The surface we are looking at today takes in two strands, a short stretch of helix and the neighbouring loops of an HMA domain-containing protein from Haematospirillum. The binder covering it is a nanobody.

The target sequence: MAELTIKISGMTCSGCARTVEKAVMGIPGVTSARVDLSRQEVTLEAQETLQLSTVQKAVEQAGFDIRAD

The starting nanobody: DVQLVESGGGSVQAGGSLRLSCAASGKSISNFIHGWFRQAPGKEREGVAAGSGNGAITYYADSVKGRFTVSLDNAENTVYLQMNSLKPEDTALYYCAANDRGYFSLSDLSVWDYWGQGTQVTVSS

Co-folded model of the target and the binder:
Amino acid sequence: MAELTIKISGMTCSGCARTVEKAVMGIPGVTSARVDLSRQEVTLEAQETLQLSTVQKAVEQAGFDIRAD
Amino acid sequence: DVQLVESGGGSVQAGGSLRLSCAASGKSISNFIHGWFRQAPGKEREGVAAGSGNGAITYYADSVKGRFTVSLDNAENTVYLQMNSLKPEDTALYYCAANDRGYFSLSDLSVWDYWGQGTQVTVSS
């Protein structure tokens, strides 16, 4: 079991956080998701192989972008 | 052609720290998902950590979360694994790995196309 942490641009409110949580929970293989608004990050647990394109598509379709460092 | 070379392994007492390096050549690390794996004697190779080449996504096994940190240096085309609060059970041969197909998996070794030769980490009590 491992945790994946994603940096998200534009996630500045609790409604944004809920939207992102719903989006990532829809990804096959994701078992949980937790948002940290102060860091603009979502942490999810995954038991299956994930593709970057799938994660990126889910976040972008929810109206947000993955934040590069 | 892509090559990965690990360095930084060694012996350390429990509670100590080491930083492993994985120097990449052939392509920029920004184009890869990179991973760290380890194999103790008599055990199967297991995933430790993974990350995207731009640093936006990181992924850690439960056994190392909070103790190990992945980072990268694009100017040196190198990926790092900072290992803190080391325990004797962390003793293993550590490998870096990469794929340019966007896969994050700590359990499915077949998705990782490129592998280094390994660097030994030994933690004594």

Numbering runs sequentially along each chain, with no antibody scheme. On the target, the strands contribute E3 to K7, I66 and R67; the helix L52, V55 and Q56; and the loops E48 to Q51 and A68.

Every structure and outcome here was computed rather than measured. Each mutant was built on the working design, the best so far, and compared with it.

## Mutant 1: L106→Q

For L106→Q in the nanobody's CDR3, the model expected binding to hold. Neither the greasy leucine nor the polar glutamine gave a reliable complex, so there were no contacts to interpret. We kept the starting design.

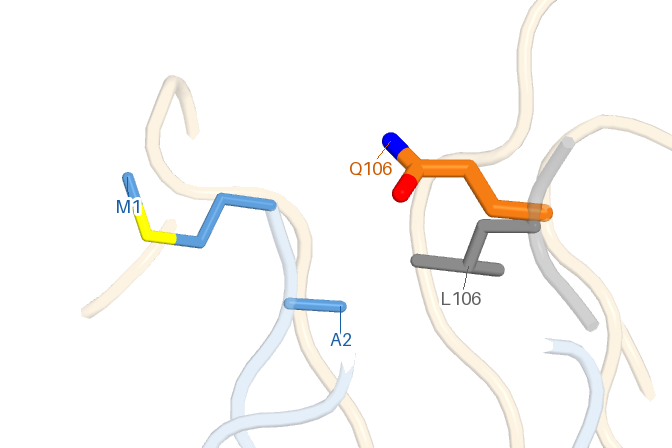
L106→Q with target M1 and A2, showing the old side chain in gray, the new one in orange and target residues in blue. In every panel, a dashed line is a polar contact in that particular model; only those that persist from model to model count as bonds in the text.

## Mutant 2: D108→S

The CDR3 change D108→S matched the working design in predicted binding. Removing this negative charge left the nanobody's placement uncertain, and aspartate stayed.

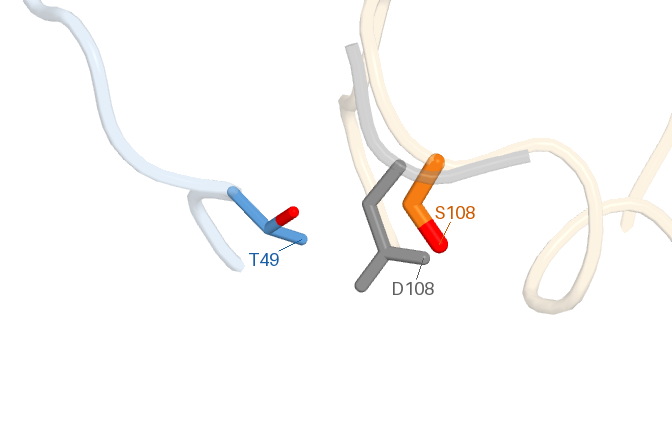
D108→S with target T49.

## Mutant 3: I33→L

On this prediction, I33→L in CDR1 made binding no different. Neither isomer was docked convincingly, so the tie said little about side-chain shape. Isoleucine remained.

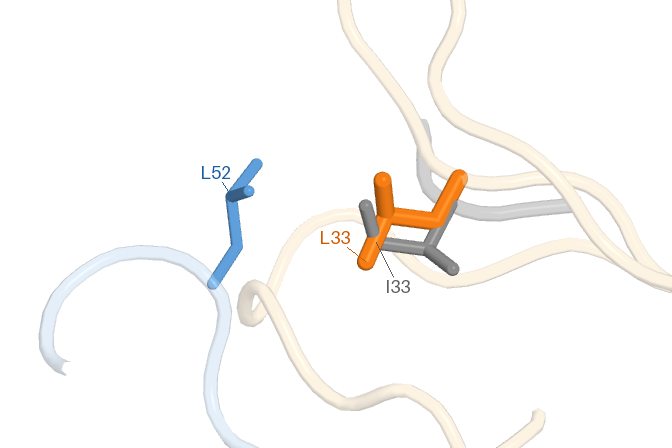
I33→L with target L52.

## Mutant 4: Y59→K

It seemed that Y59→K in CDR2 left predicted affinity lower. A long, positive side chain replaced the aromatic ring, but with no dependable complex for either, contacts could not explain the drop. We discarded it.

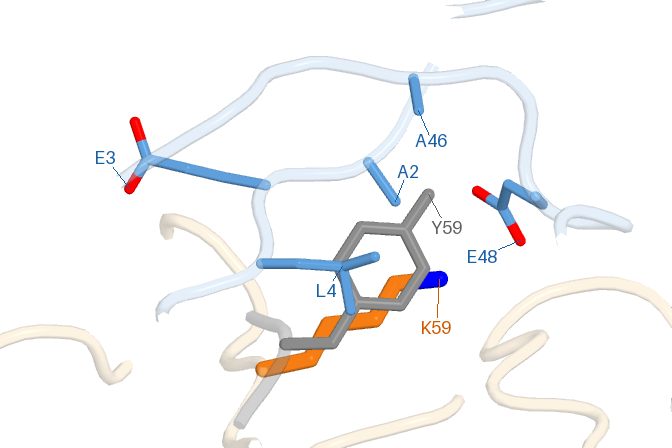
Y59→K with target E3, L4 and E48.

## Mutant 5: Y59→T

For Y59→T, the model expected binding to rise. A credible complex now appeared, with T59 hydrogen bonding to the backbone of target E3. A short polar residue may fit beside that strand more easily than tyrosine or lysine. This became the working design.

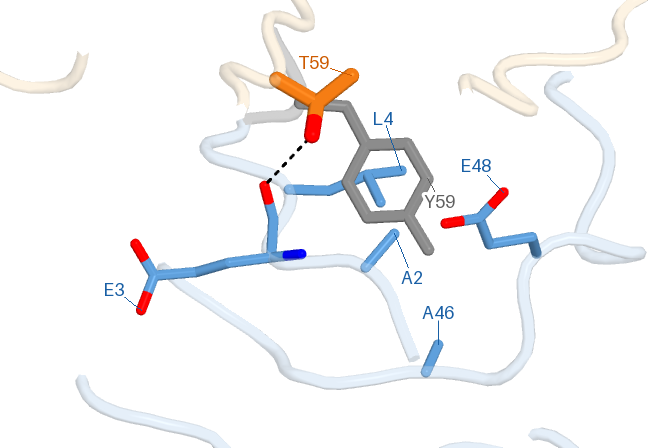
Y59→T with target E3, L4 and E48.

## Mutant 6: G102→Y

With G102→Y in CDR3, predicted binding fell short of the working design's. Glycine had made a backbone-to-backbone hydrogen bond with target L52; with tyrosine, the model could no longer place the nanobody reliably. Perhaps the ring crowded that close approach. Glycine stayed.

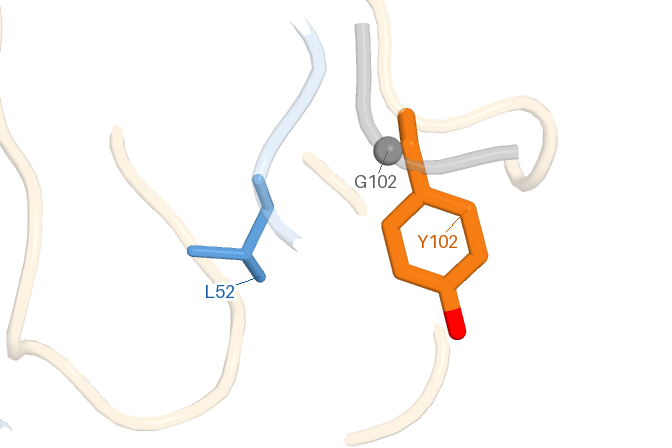
G102→Y with target L52.

## Mutant 7: S52→W

On this prediction, S52→W in CDR2 made binding much stronger. Serine had made no lasting contact, whereas tryptophan lay against target L52, plausibly burying that leucine under its broad ring. Meanwhile, nanobody I57 left L52 and picked up target I66, and nanobody Y103 settled against target T49. We carried tryptophan forward.

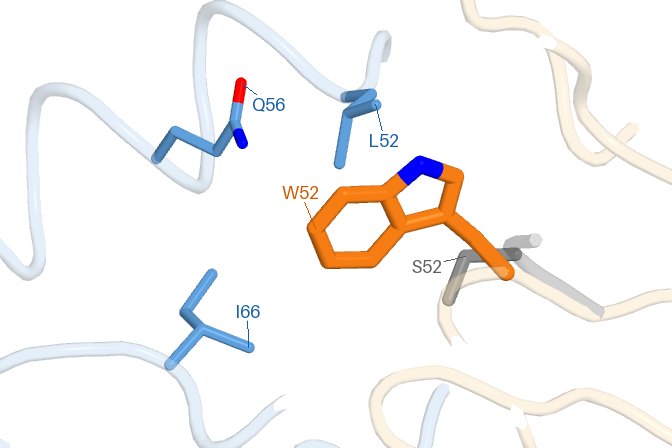
S52→W with target L52, Q56 and I66.

## Mutant 8: D100→S and Y103→L

Together, D100→S and Y103→L in CDR3 appeared to leave predicted affinity higher. Neither residue at 100 touched the target consistently. Leucine kept tyrosine's packing against target T49 and Q51 but gave up its hydrogen bond to Q51. Elsewhere, nanobody W52 reached target Q56, and nanobody A56 met target I66 and R67. This mutant alone could not separate the two changes, and both entered the working design.

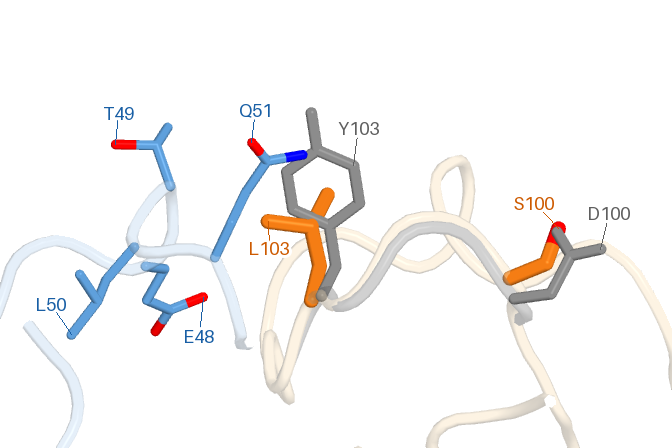
Y103→L and D100→S with target T49 and Q51.

## Mutant 9: I33→Y

For I33→Y, the model expected binding to fall sharply. Tyrosine rested against target L52, as isoleucine had, and nanobody F104 even added contacts with target A2 and E48. Those contacts did not explain the loss, though a bulky ring may suit this spot poorly. We kept isoleucine.

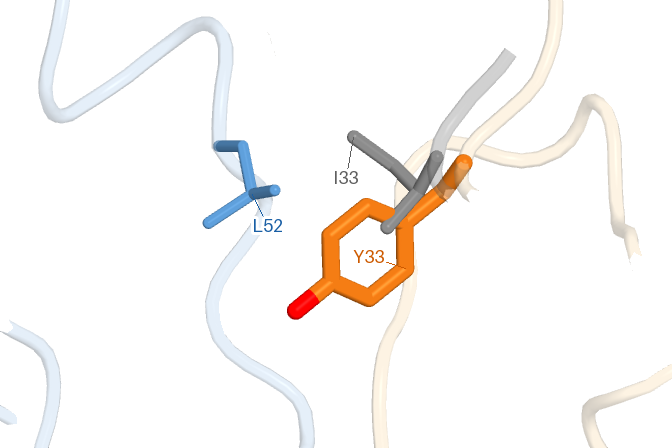
I33→Y with target L52.

## Mutant 10: F104→M and S105→R

The CDR3 pair F104→M and S105→R trailed the working design badly in predicted binding. Methionine retained phenylalanine's contacts with target L4 and L52. Serine had hydrogen bonded to target E48 and lain against it; arginine bonded to its backbone instead and also touched T49, without forming a salt bridge.

In CDR2, I57 traded target L4 for L52, and A56 lost target I66. Either change could have disturbed that hydrophobic packing, and we took neither.

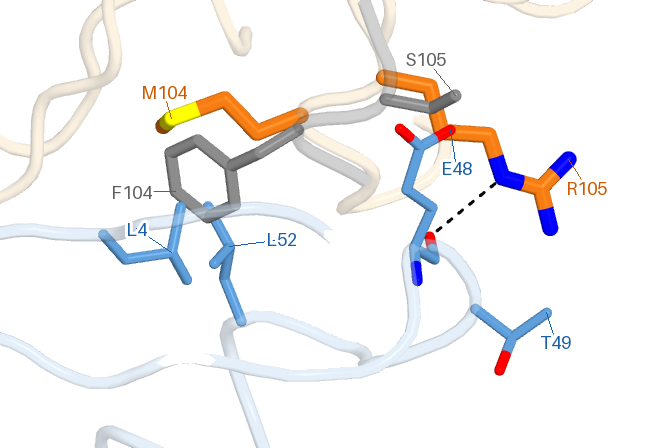
F104→M and S105→R with target L4, E48, T49 and L52.

## Mutant 11: G55→N and D108→N

On this prediction, G55→N in CDR2 with D108→N in CDR3 made binding about the same. Both positions were peripheral: glycine had grazed target K7 and A68, asparagine grazed only K7, and either residue at 108 just brushed target E48. Nanobody W52 lost target Q56, and A56 lost target I66 and R67, at no evident net cost. The working design stood.

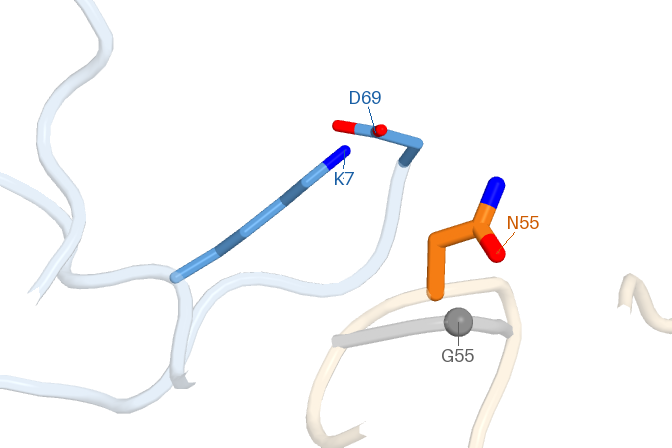
G55→N with target K7 and D69.

## Mutant 12: L103→Y

It seemed that the reversal L103→Y left predicted affinity where it was. Both side chains lay against target T49 and Q51, so this spot apparently accepted either. That pointed to D100→S as the likelier source of the gain in mutant 8, perhaps through loop shape or the removal of charge, since it made no stable contact. Leucine stayed.

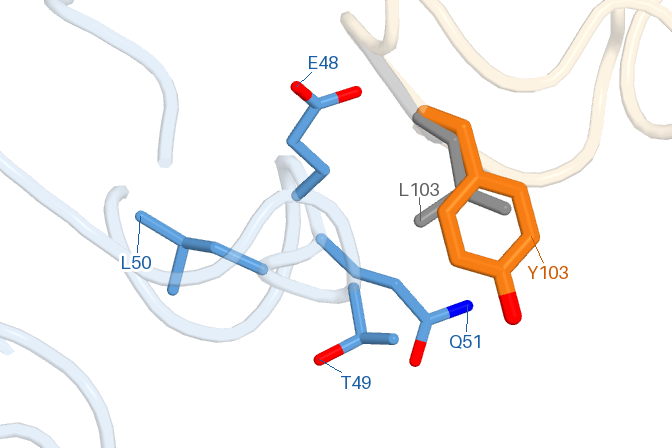
L103→Y with target T49 and Q51.

## Mutant 13: G102→S and S107→N

For G102→S with S107→N, both in CDR3, the model expected binding to fall. Serine at 102 preserved the backbone bond to target L52 and added packing there. At 107, asparagine kept one hydrogen bond to target E48 and leaned against it, but lost the bond that serine's backbone had made.

Nanobody S105 also stopped packing against E48, while T59 gained target L4. A looser hold on E48 may have mattered, but neither change was isolated, and both were dropped.

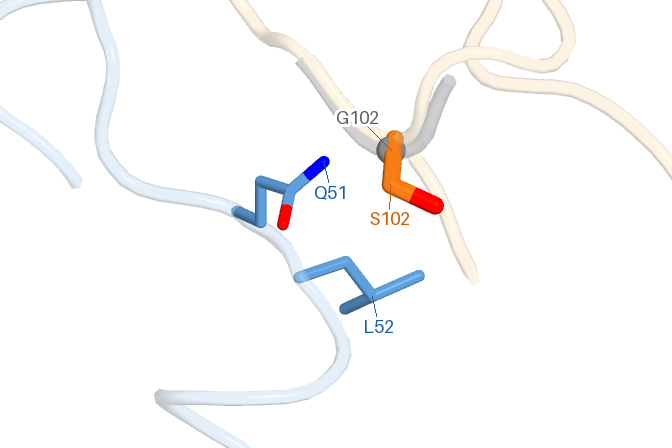
G102→S with target Q51 and L52.

## Mutant 14: I57→V

I57→V in CDR2 came out far behind the working design in predicted binding. Valine touched the same target residues, L4, I6 and I66, but with one carbon fewer it probably filled that hydrophobic patch less well. Nanobody W52 lost target Q56, A56 lost target I66, and S105 touched target T49 but lost its hydrogen bond to E48. We retained isoleucine.

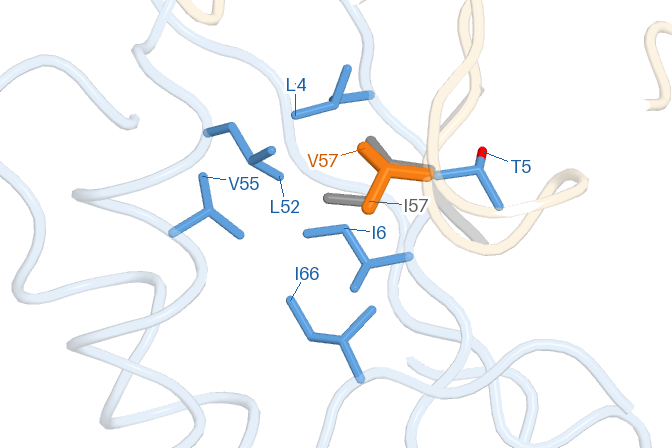
I57→V with target L4, I6 and I66.

## Mutant 15: I33→V

On this prediction, I33→V made binding much weaker. Valine still reached target L52, but CDR2 contacts shifted: W52, N54 and I57 gained target S53, A68 and V55, respectively, while A56 lost A68. With both a larger and a smaller residue faring badly, position 33 seemed to need a close fit. Isoleucine stayed.

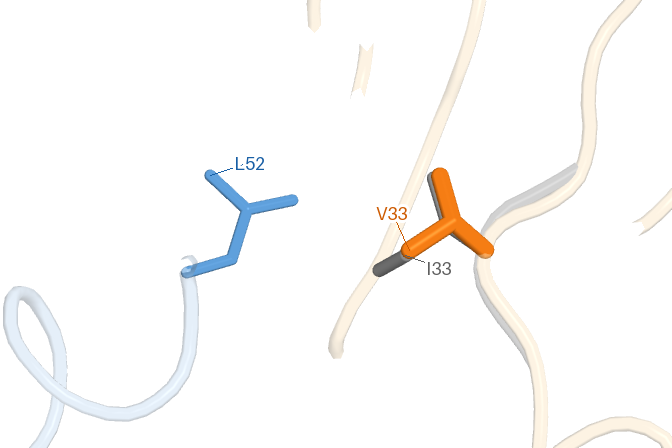
I33→V with target L52.

## Mutant 16: L106→V and S107→V

The CDR3 changes L106→V and S107→V appeared to leave predicted affinity far lower. Leucine had only skimmed target E48, but serine had made two hydrogen bonds to it, and neither valine kept any lasting contact. Nanobody W52 also lost target Q56, and A56 lost target I66 and R67. Losing the hydroxyl beside a glutamate was a plausible cause, though it was not tested alone. We discarded both.

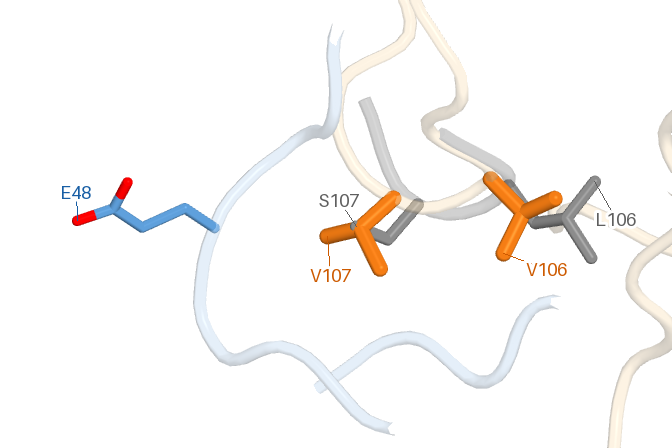
S107→V and L106→V with target E48.

## Mutant 17: G102→R

For G102→R, the model expected binding to fall. Arginine kept the backbone bond to target L52 and added packing there, but nanobody W52, A56 and S105 lost their packing against target Q56, I66 and E48, respectively. Every mutant with a side chain at 102 had fared worse, suggesting that this loop needed glycine's small size or flexibility. We kept it.

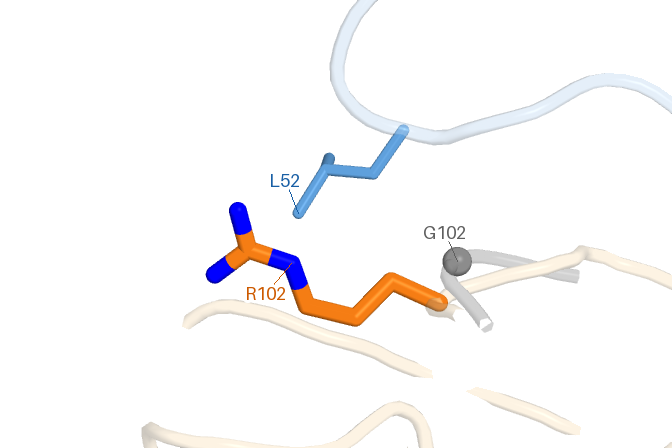
G102→R with target L52.

## What the target wanted

The best design overall was mutant 8, carrying S52→W, Y59→T, D100→S and Y103→L. It had a confidently modelled interface and far stronger predicted binding than the start.

Its sequence: DVQLVESGGGSVQAGGSLRLSCAASGKSISNFIHGWFRQAPGKEREGVAAGWGNGAITTYADSVKGRFTVSLDNAENTVYLQMNSLKPEDTALYYCAANSRGLFSLSDLSVWDYWGQGTQVTVSS

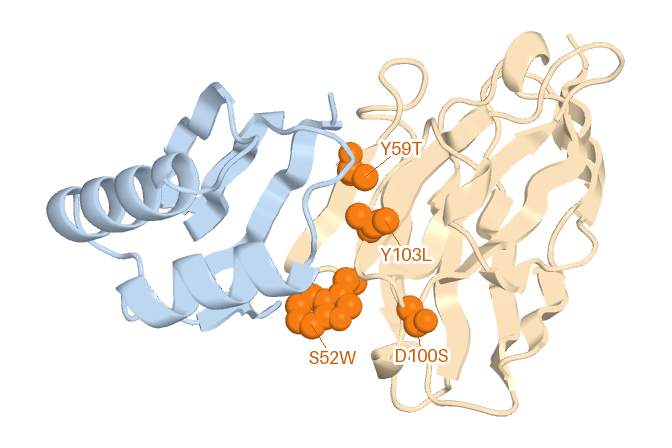
The whole final complex, with the target in pale blue, the nanobody in pale orange and side chains that differ from the start as orange spheres.

The predictions favored well-fitted hydrophobic side chains at the centre: isoleucine at nanobody position 57 against target L4, I6 and I66, with I33, W52 and F104 gathered around target L52.

Hydrogen bonds framed that core. Nanobody A56, T58 and T59 bonded to the backbone of target K7, T5 and E3, and framework K65 formed a salt bridge with E3. In CDR3, the backbones of R101 and G102 engaged target Q51 and L52, while S105 and S107 held target E48.

For a next design, the predictions favored threonine at 59, glycine at 102, probably serine at 100, and either leucine or tyrosine at 103. They argued against shrinking either isoleucine, placing tyrosine at 33 or adding a side chain at 102. Less certainly, since those changes came in pairs, they argued against replacing F104 or the two serines facing target E48.